Variants of a nanobody against a bacterial DUF5678 domain-containing protein

The starting design was a nanobody that sat against strands and loops of a bacterial DUF5678 domain-containing protein, mainly through CDR2, with support from CDR1 and CDR3. All structures here were predicted and all binding outcomes inferred from them; nothing was measured.

Target sequence: MNPAIMRKFDDKKFMWDGKIYETEQEAKEVIQGYKTKNFETGMVEEEGKYLLYTRRVVTEVVVEGPPPV

Starting nanobody: QGQLVESGGGLVQPGGSLRLSCADAGDLFSDYFVAWYRQAPGKERELVARISYVDIPNYADFVKGRFTISRDNAKSTLYLQMNSLKPEDTAMYYCARSNIYTGGVDYWGQGTRVTVSA

A model of the two together, with the target as the first chain:
């Protein structure tokens, strides 16, 4: 298996985390860890194994005044 | 073009250890997969180890258990700790940065030579 380094989900770029997971349960446990680190995750099944593609979530603070320069 | 500079190669006896280093002056290491490849004389260049942008390593079957890939993003440096070296590990070792769109290599370093012989 030679997983793609990048995939798009909903037109957003997601990067393979670099690990091939043997079971769905193993991958789901890792997804919870990514959520605490502010990553969005997509799971793909290939050849009976699981791949996780991640994207760092950027949250902008809403400012009430003029934007900073 | 980025610049990847390998070091740490040398002559070592079977069973010995070496630590390879790769410095990236381009300061782009943290957002990319980076890897060590090797090429023995008369053979094709082959992947040894790769580390993902979230520091998850992957190893070729022939080196599992003997080599450890790591990186230090603050120093823009990639490492390969090689233990239990064998004569068949003799090769030029290259640092490489992956192209995320094609899956191929963006840049190669110049290589550092590792020779394992009695």
């Amino acid at each position: 298996m030679n997983p793609a380094i990048m995939r798009k989900f909903d037109d957003k770029k997601f990067m393979w985390d670099g690990k091939i997971y043997e079971t769905e349960q193993e991958a789901k446990e890792v997804i919870q860890g990514y959520k605490t680190k502010n990553f969005e995750t997509g799971m793909v099944e290939e050849e009976g194994k699981y791949l996780l593609y991640t994207r760092r979530v950027v949250t902008e603070v809403v400012v009430e005044g003029p934007p900073p320069v | 073009q980025g610049q990847l500079v390998e070091s740490g190669g040398g002559l070592v006896q079977p069973g010995g250890s070496l630590r390879l280093s790769c410095a990236d002056a381009g300061d782009l290491f943290s957002d990319y997969f980076v890897a060590w490849y090797r090429q023995a004389p008369g053979k094709e260049r082959e992947l040894v180890a790769r580390i993902s942008y979230v520091d998850i390593p992957n190893y070729a079957d022939f080196v599992k258990g003997r080599f450890t890939i790591s990186r230090d993003n603050a120093k823009s440096t990639l490492y390969l700790q090689m233990n239990s070296l064998k004569p068949e590990d003799t090769a030029m070792y290259y640092c490489a940065r992956s192209n995320i769109y094609t899956g191929g290599v963006d840049y190669w370093g110049q290589g550092t030579r590792v020779t394992v012989s009695a």

Numbering is sequential along each chain and follows no antibody scheme. In CDR1, F33 lay against target I5, M15, W16 and G18. In CDR2, S52 hydrogen-bonded to the backbone of target D17, Y53 met target M15, F39 and T54, and V54 and I56 covered the target's D17–K19 loop. In CDR3, I100 rested on target K13 and M15. Each variant carried swaps in the best nanobody so far, called the reference.

1. S98→L and I100→D replaced a serine that grazed target I5 and the isoleucine on target K13 and M15. The variant was predicted to leave the nanobody better able to bind, and became the reference. L98 packed against target I5, while D100 kept the isoleucine's neighbours and formed a salt bridge with target K13. The hydrophobic contact, the charge pairing or both may have helped.

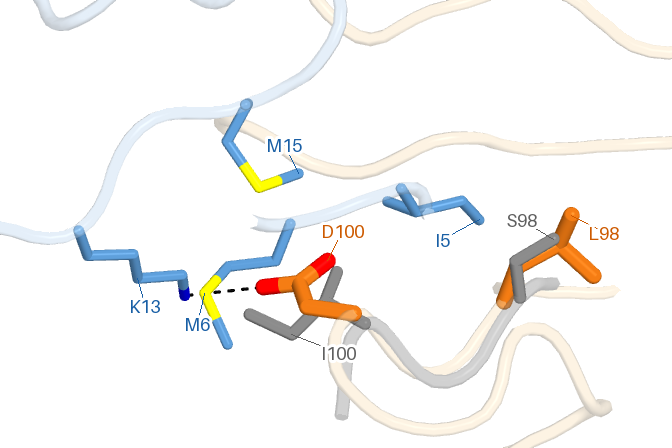
I100→D and S98→L, with old side chains in gray, new ones in orange, and target I5, M6, K13 and M15 in blue. In every panel, a dashed line is a polar contact in that particular model; some don't hold up in repeat predictions, and the text doesn't count them.

2. Y53→H and I56→L changed the tyrosine on target M15, F39 and T54 and the isoleucine along target D17–K19. By the model's reckoning, the variant bound about as well as the reference, which was retained. H53 lost target F39 but kept M15 and hydrogen-bonded to T54 and the W16 backbone. L56 touched only target D17. The new backbone bond may have offset the reduced packing.

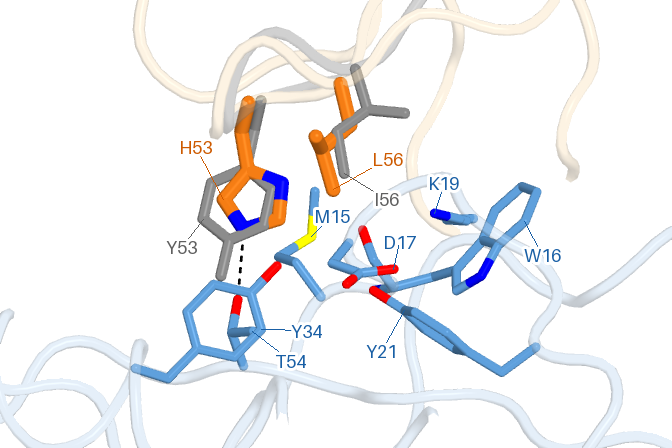
Y53→H and I56→L among target M15, W16, D17, K19 and T54.

3. D100→V and T102→D replaced the partner of target K13 and a threonine with no persistent contact. Placed in the reference, they shifted predicted binding unfavorably. V100 touched target M15 and made a backbone hydrogen bond with target M6, while D102 stayed unengaged. The lost salt bridge was the likely cost, and an acid two positions along did not restore it.

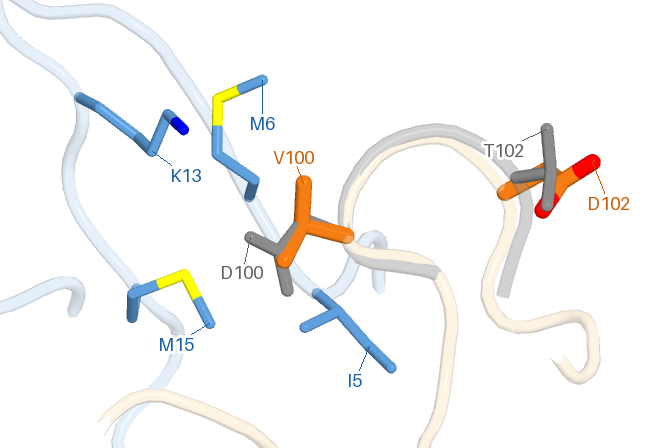
D100→V and T102→D with target I5, M6, K13 and M15.

4. L98→E and G103→L altered the leucine packed against target I5 and a glycine that brushed it. The variant's computed affinity came out behind the reference. E98 found no lasting partner, L103 took up target I5, and binder Y53 slipped off target F39. A carboxylate probably suited this hydrophobic spot poorly, though the added bulk at 103 could also have shifted the fit.

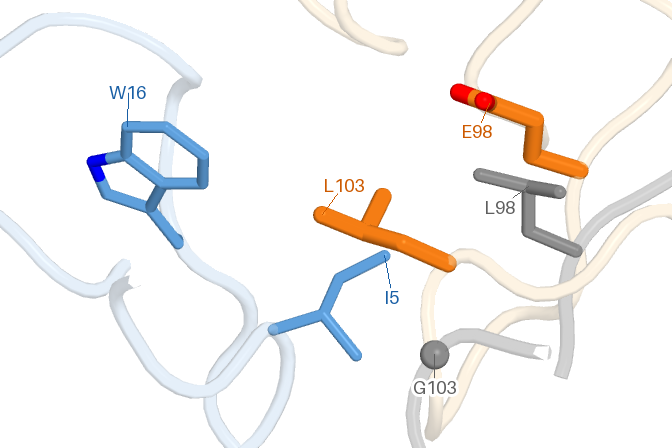
G103→L and L98→E with target I5 and W16.

5. V54→A and I56→L shortened the valine on target D17 and F39 and reshaped the side chain along target D17–K19. Together they were a large setback for predicted binding. The model could not place the nanobody reliably. Since L56 had been tolerated in variant 2, suspicion fell on lost packing at 54.

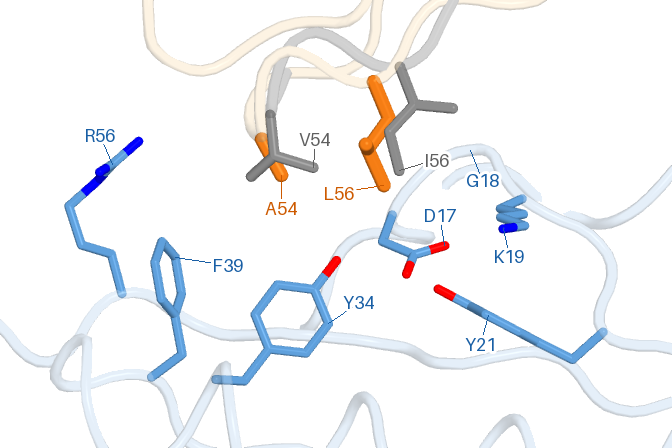
I56→L and V54→A with target D17, G18, K19 and F39.

6. F33→L and I56→N replaced the ring on target I5, M15, W16 and G18 and the isoleucine covering target D17–K19. The variant was expected to be far less able to bind. No dependable binding arrangement emerged. Both swaps reduced hydrophobic surface, a plausible cause, but their effects could not be separated.

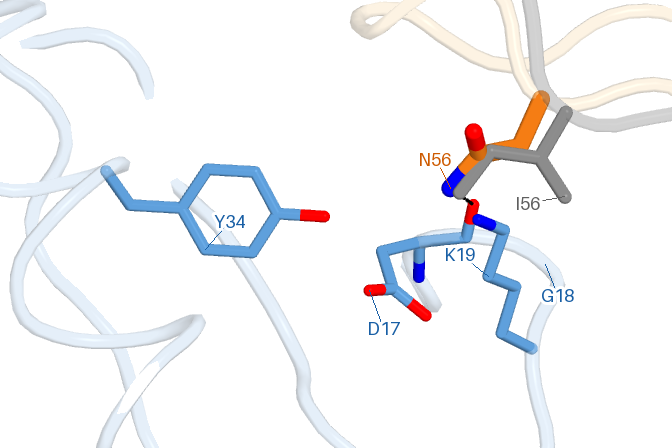
I56→N with target D17, G18, K19 and Y34.

7. D100→P and T102→S changed the aspartate on target K13 and M15 and the unengaged threonine. The model reckoned this a weaker binder than the reference. Like valine before it, P100 touched target M15 and bonded to the M6 backbone, while S102 made no lasting contact. The missing salt bridge again seemed responsible.

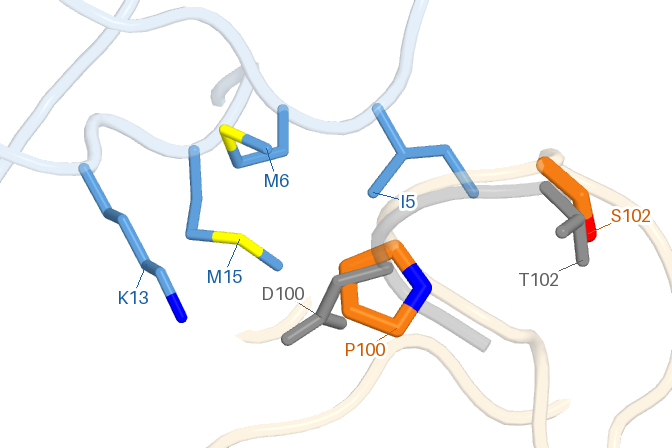
D100→P and T102→S with target I5, M6, K13 and M15.

8. Y53→W and D100→S enlarged the ring on target M15, F39 and T54 and replaced the acid paired with target K13. They shifted modelled binding favorably, and the variant became the reference. W53 kept target M15, F39 and a T54 hydrogen bond while spreading over T54, R55 and R56. S100 traded the salt bridge for a backbone bond with target M6. The broader indole probably outweighed the lost charge pair.

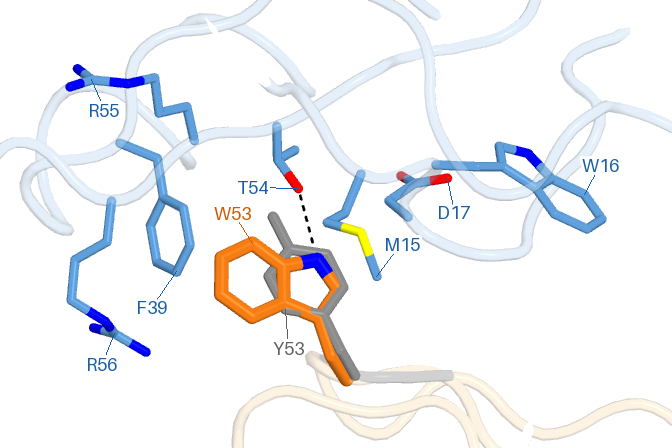
Y53→W with target M15, F39, T54, R55 and R56.

9. R50→V and N99→T changed residues that only skimmed target W16 and I5, respectively. Predicted affinity came out far behind the reference. The complex was too uncertain to read, and such light contacts did not explain the loss. Either residue may have supported the nanobody's own loop shape.

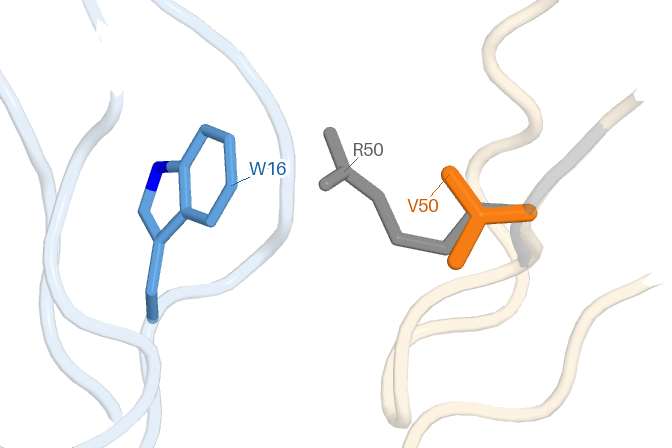
R50→V beside target W16, with the variant laid onto the earlier design's pose.

10. D31→A and R50→Y replaced residues in glancing contact with target M15 and W16, respectively. The pair was a severe setback for computed binding. No trustworthy placement resulted. The shared loss of binder R50 in this variant and the previous one suggested that it mattered beyond its contacts, although it was never swapped alone.

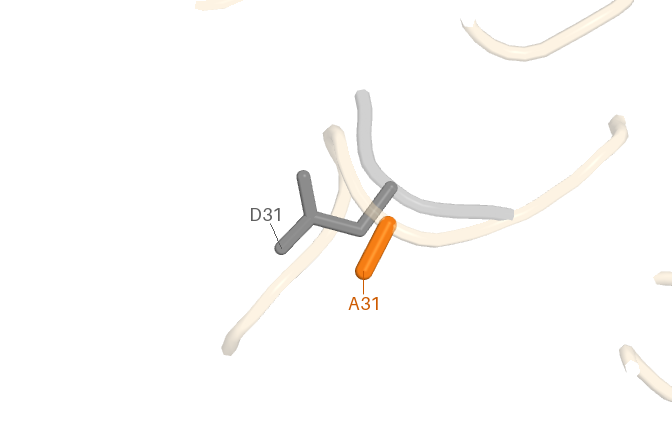
D31→A, with no target residue near enough to be drawn.

11. F33→W and W53→D changed the ring on target I5, M15 and W16 and the indole spanning target M15, F39 and T54–R56. The variant was predicted to be much less able to bind. Its position on the target was unresolved. Aspartate presumably could not replace the indole's surface, and tryptophan may have crowded position 33.

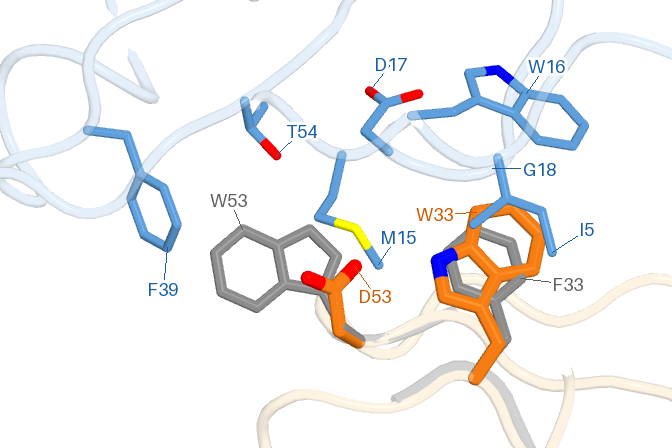
F33→W and W53→D laid onto the earlier design's pose, with target I5, M15, W16, F39 and T54.

12. W53→Y and G103→P replaced that same indole and the glycine near target I5. By the model's reckoning, the variant bound more weakly than the reference. Y53 held only target M15 and T54, and P103 had no steady partner. Binder Y101 gained a hydrogen bond to target K13, but binder F33 and I56 lost target M15 and G18, respectively. The smaller ring likely contributed, and proline may have distorted CDR3.

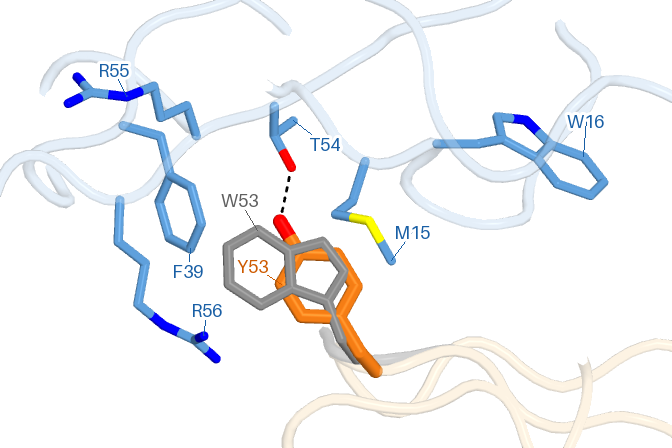
W53→Y with target M15, F39, T54, R55 and R56.

13. S52→T and S100→I replaced serines bonded to the target backbone at D17 and M6, respectively. In the reference, they shifted predicted binding sharply for the worse. No reliable contacts could be assigned. The starting design had accommodated I100, so threonine's extra methyl, close against the target loop, was the likelier problem.

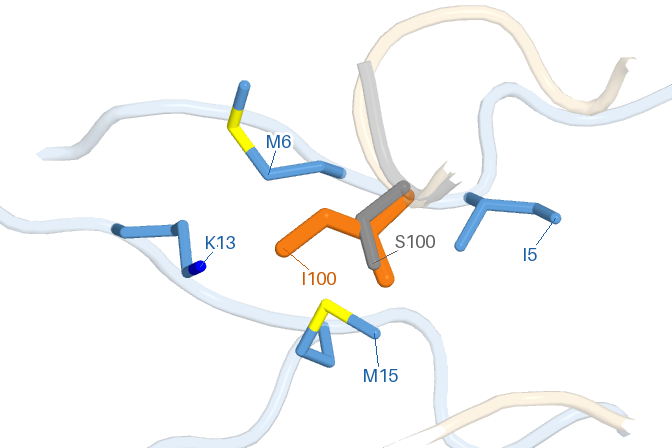
S100→I laid onto the earlier design's pose, with target I5, M6, K13 and M15.

14. V54→I and L98→T altered the valine on target D17 and F39 and the leucine on target I5. Modelled affinity fell far behind the reference. The nanobody found no convincing seat. Isoleucine may have overfilled a snug space, or threonine may have been too polar for target I5.

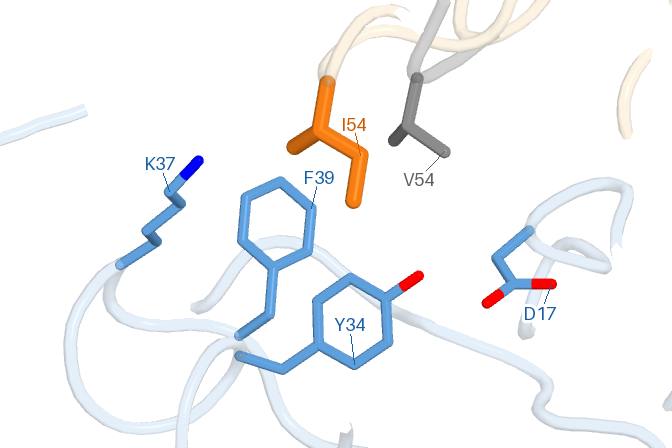
V54→I with target D17, Y34, K37 and F39.

15. V54→R and I56→N replaced the aliphatic pair covering target D17–K19 and F39. This was a major setback for expected binding. R54 kept target D17 but lost F39 and approached the like-charged K37. N56 bonded to the target D17 backbone and lay on G18 and K19. Binder R50, N58 and Y101 gained contacts, but binder W53 lost target R55 and its T54 bond, and S100 lost its bond to target M6. Bulk and repulsion at 54 plausibly displaced the interface.

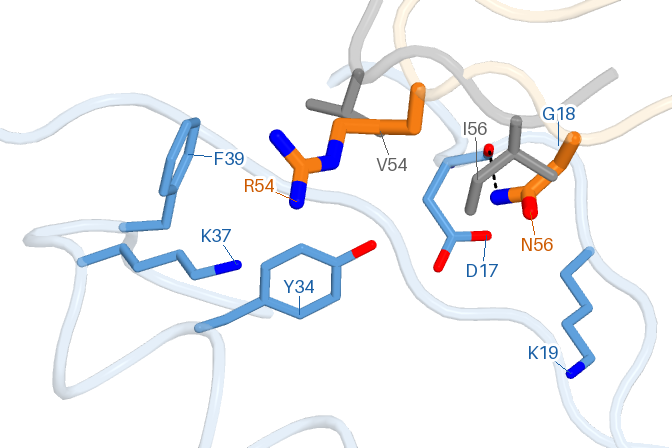
I56→N and V54→R with target D17, G18, K19, K37 and F39.

16. W53→N and S100→F changed the indole across target M15, F39 and T54–R56 and the serine at target M6 and M15. The model judged the variant a far weaker binder than the reference. N53 merely grazed target M15, W16 and T54, and F100 kept target M15 without the M6 bond. A ring at 100 apparently could not make up for one lost at 53.

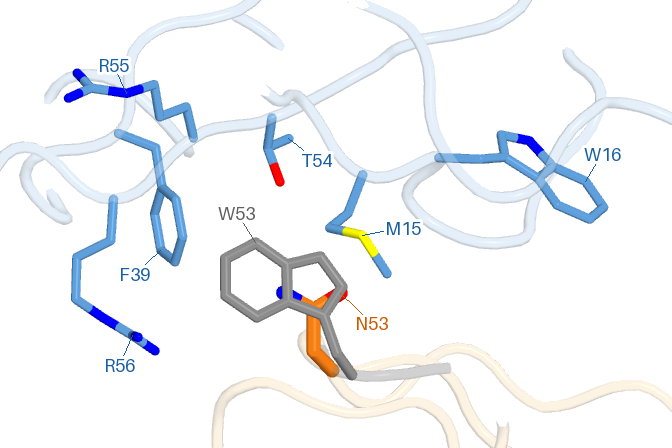
W53→N with target M15, W16, F39 and T54–R56.

17. L98→V and S100→D shortened the leucine on target I5 and replaced the serine at target M6 and M15. They shifted predicted binding favorably, and both were kept. V98 still packed against target I5. D100 kept target M15 and exchanged the M6 bond for the K13 salt bridge. Having that charge pair alongside binder W53 probably explained the gain, though valine may have contributed.

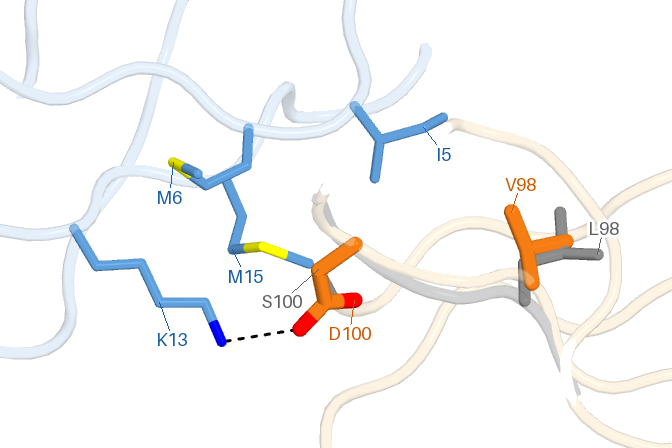
S100→D and L98→V with target I5, M6, K13 and M15.

Variant 17 was the best overall. It differed from the start by Y53→W, S98→V and I100→D and ranked far above it in predicted binding, with a moderately confident interface. Its model also showed binder D31 in a salt bridge with target R56, binder N58 bonded to the target G18 backbone, and binder Y101 against target M6.

Final nanobody: QGQLVESGGGLVQPGGSLRLSCADAGDLFSDYFVAWYRQAPGKERELVARISWVDIPNYADFVKGRFTISRDNAKSTLYLQMNSLKPEDTAMYYCARVNDYTGGVDYWGQGTRVTVSA

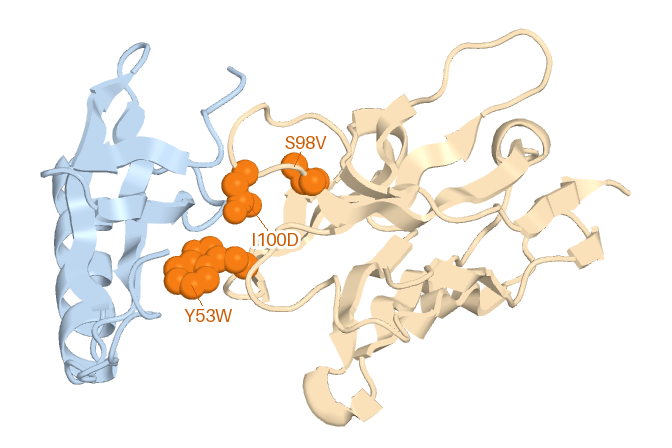
The whole final complex, with the target pale blue, the binder pale orange and side chains that differ from the start as orange spheres.

The predictions favored a binder that surrounded target M15 with aromatic rings: phenylalanine at 33, and tryptophan at 53 reaching on to target F39 and T54–R56. In CDR3 they favored valine or leucine at 98 against target I5, and aspartate at 100 to pair with target K13. Along the target's D17–K19 loop they favored a small hydrogen-bonding serine at 52, valine at 54 and an aliphatic residue at 56.

Because swaps came in pairs, each preference remained an inference. The predictions argued against small polar residues at 53, polar or charged ones at 98, and replacing binder G103. Every variant that changed binder F33, R50, S52 or V54 had far worse predicted binding, even when the swap looked conservative or the original contact looked slight.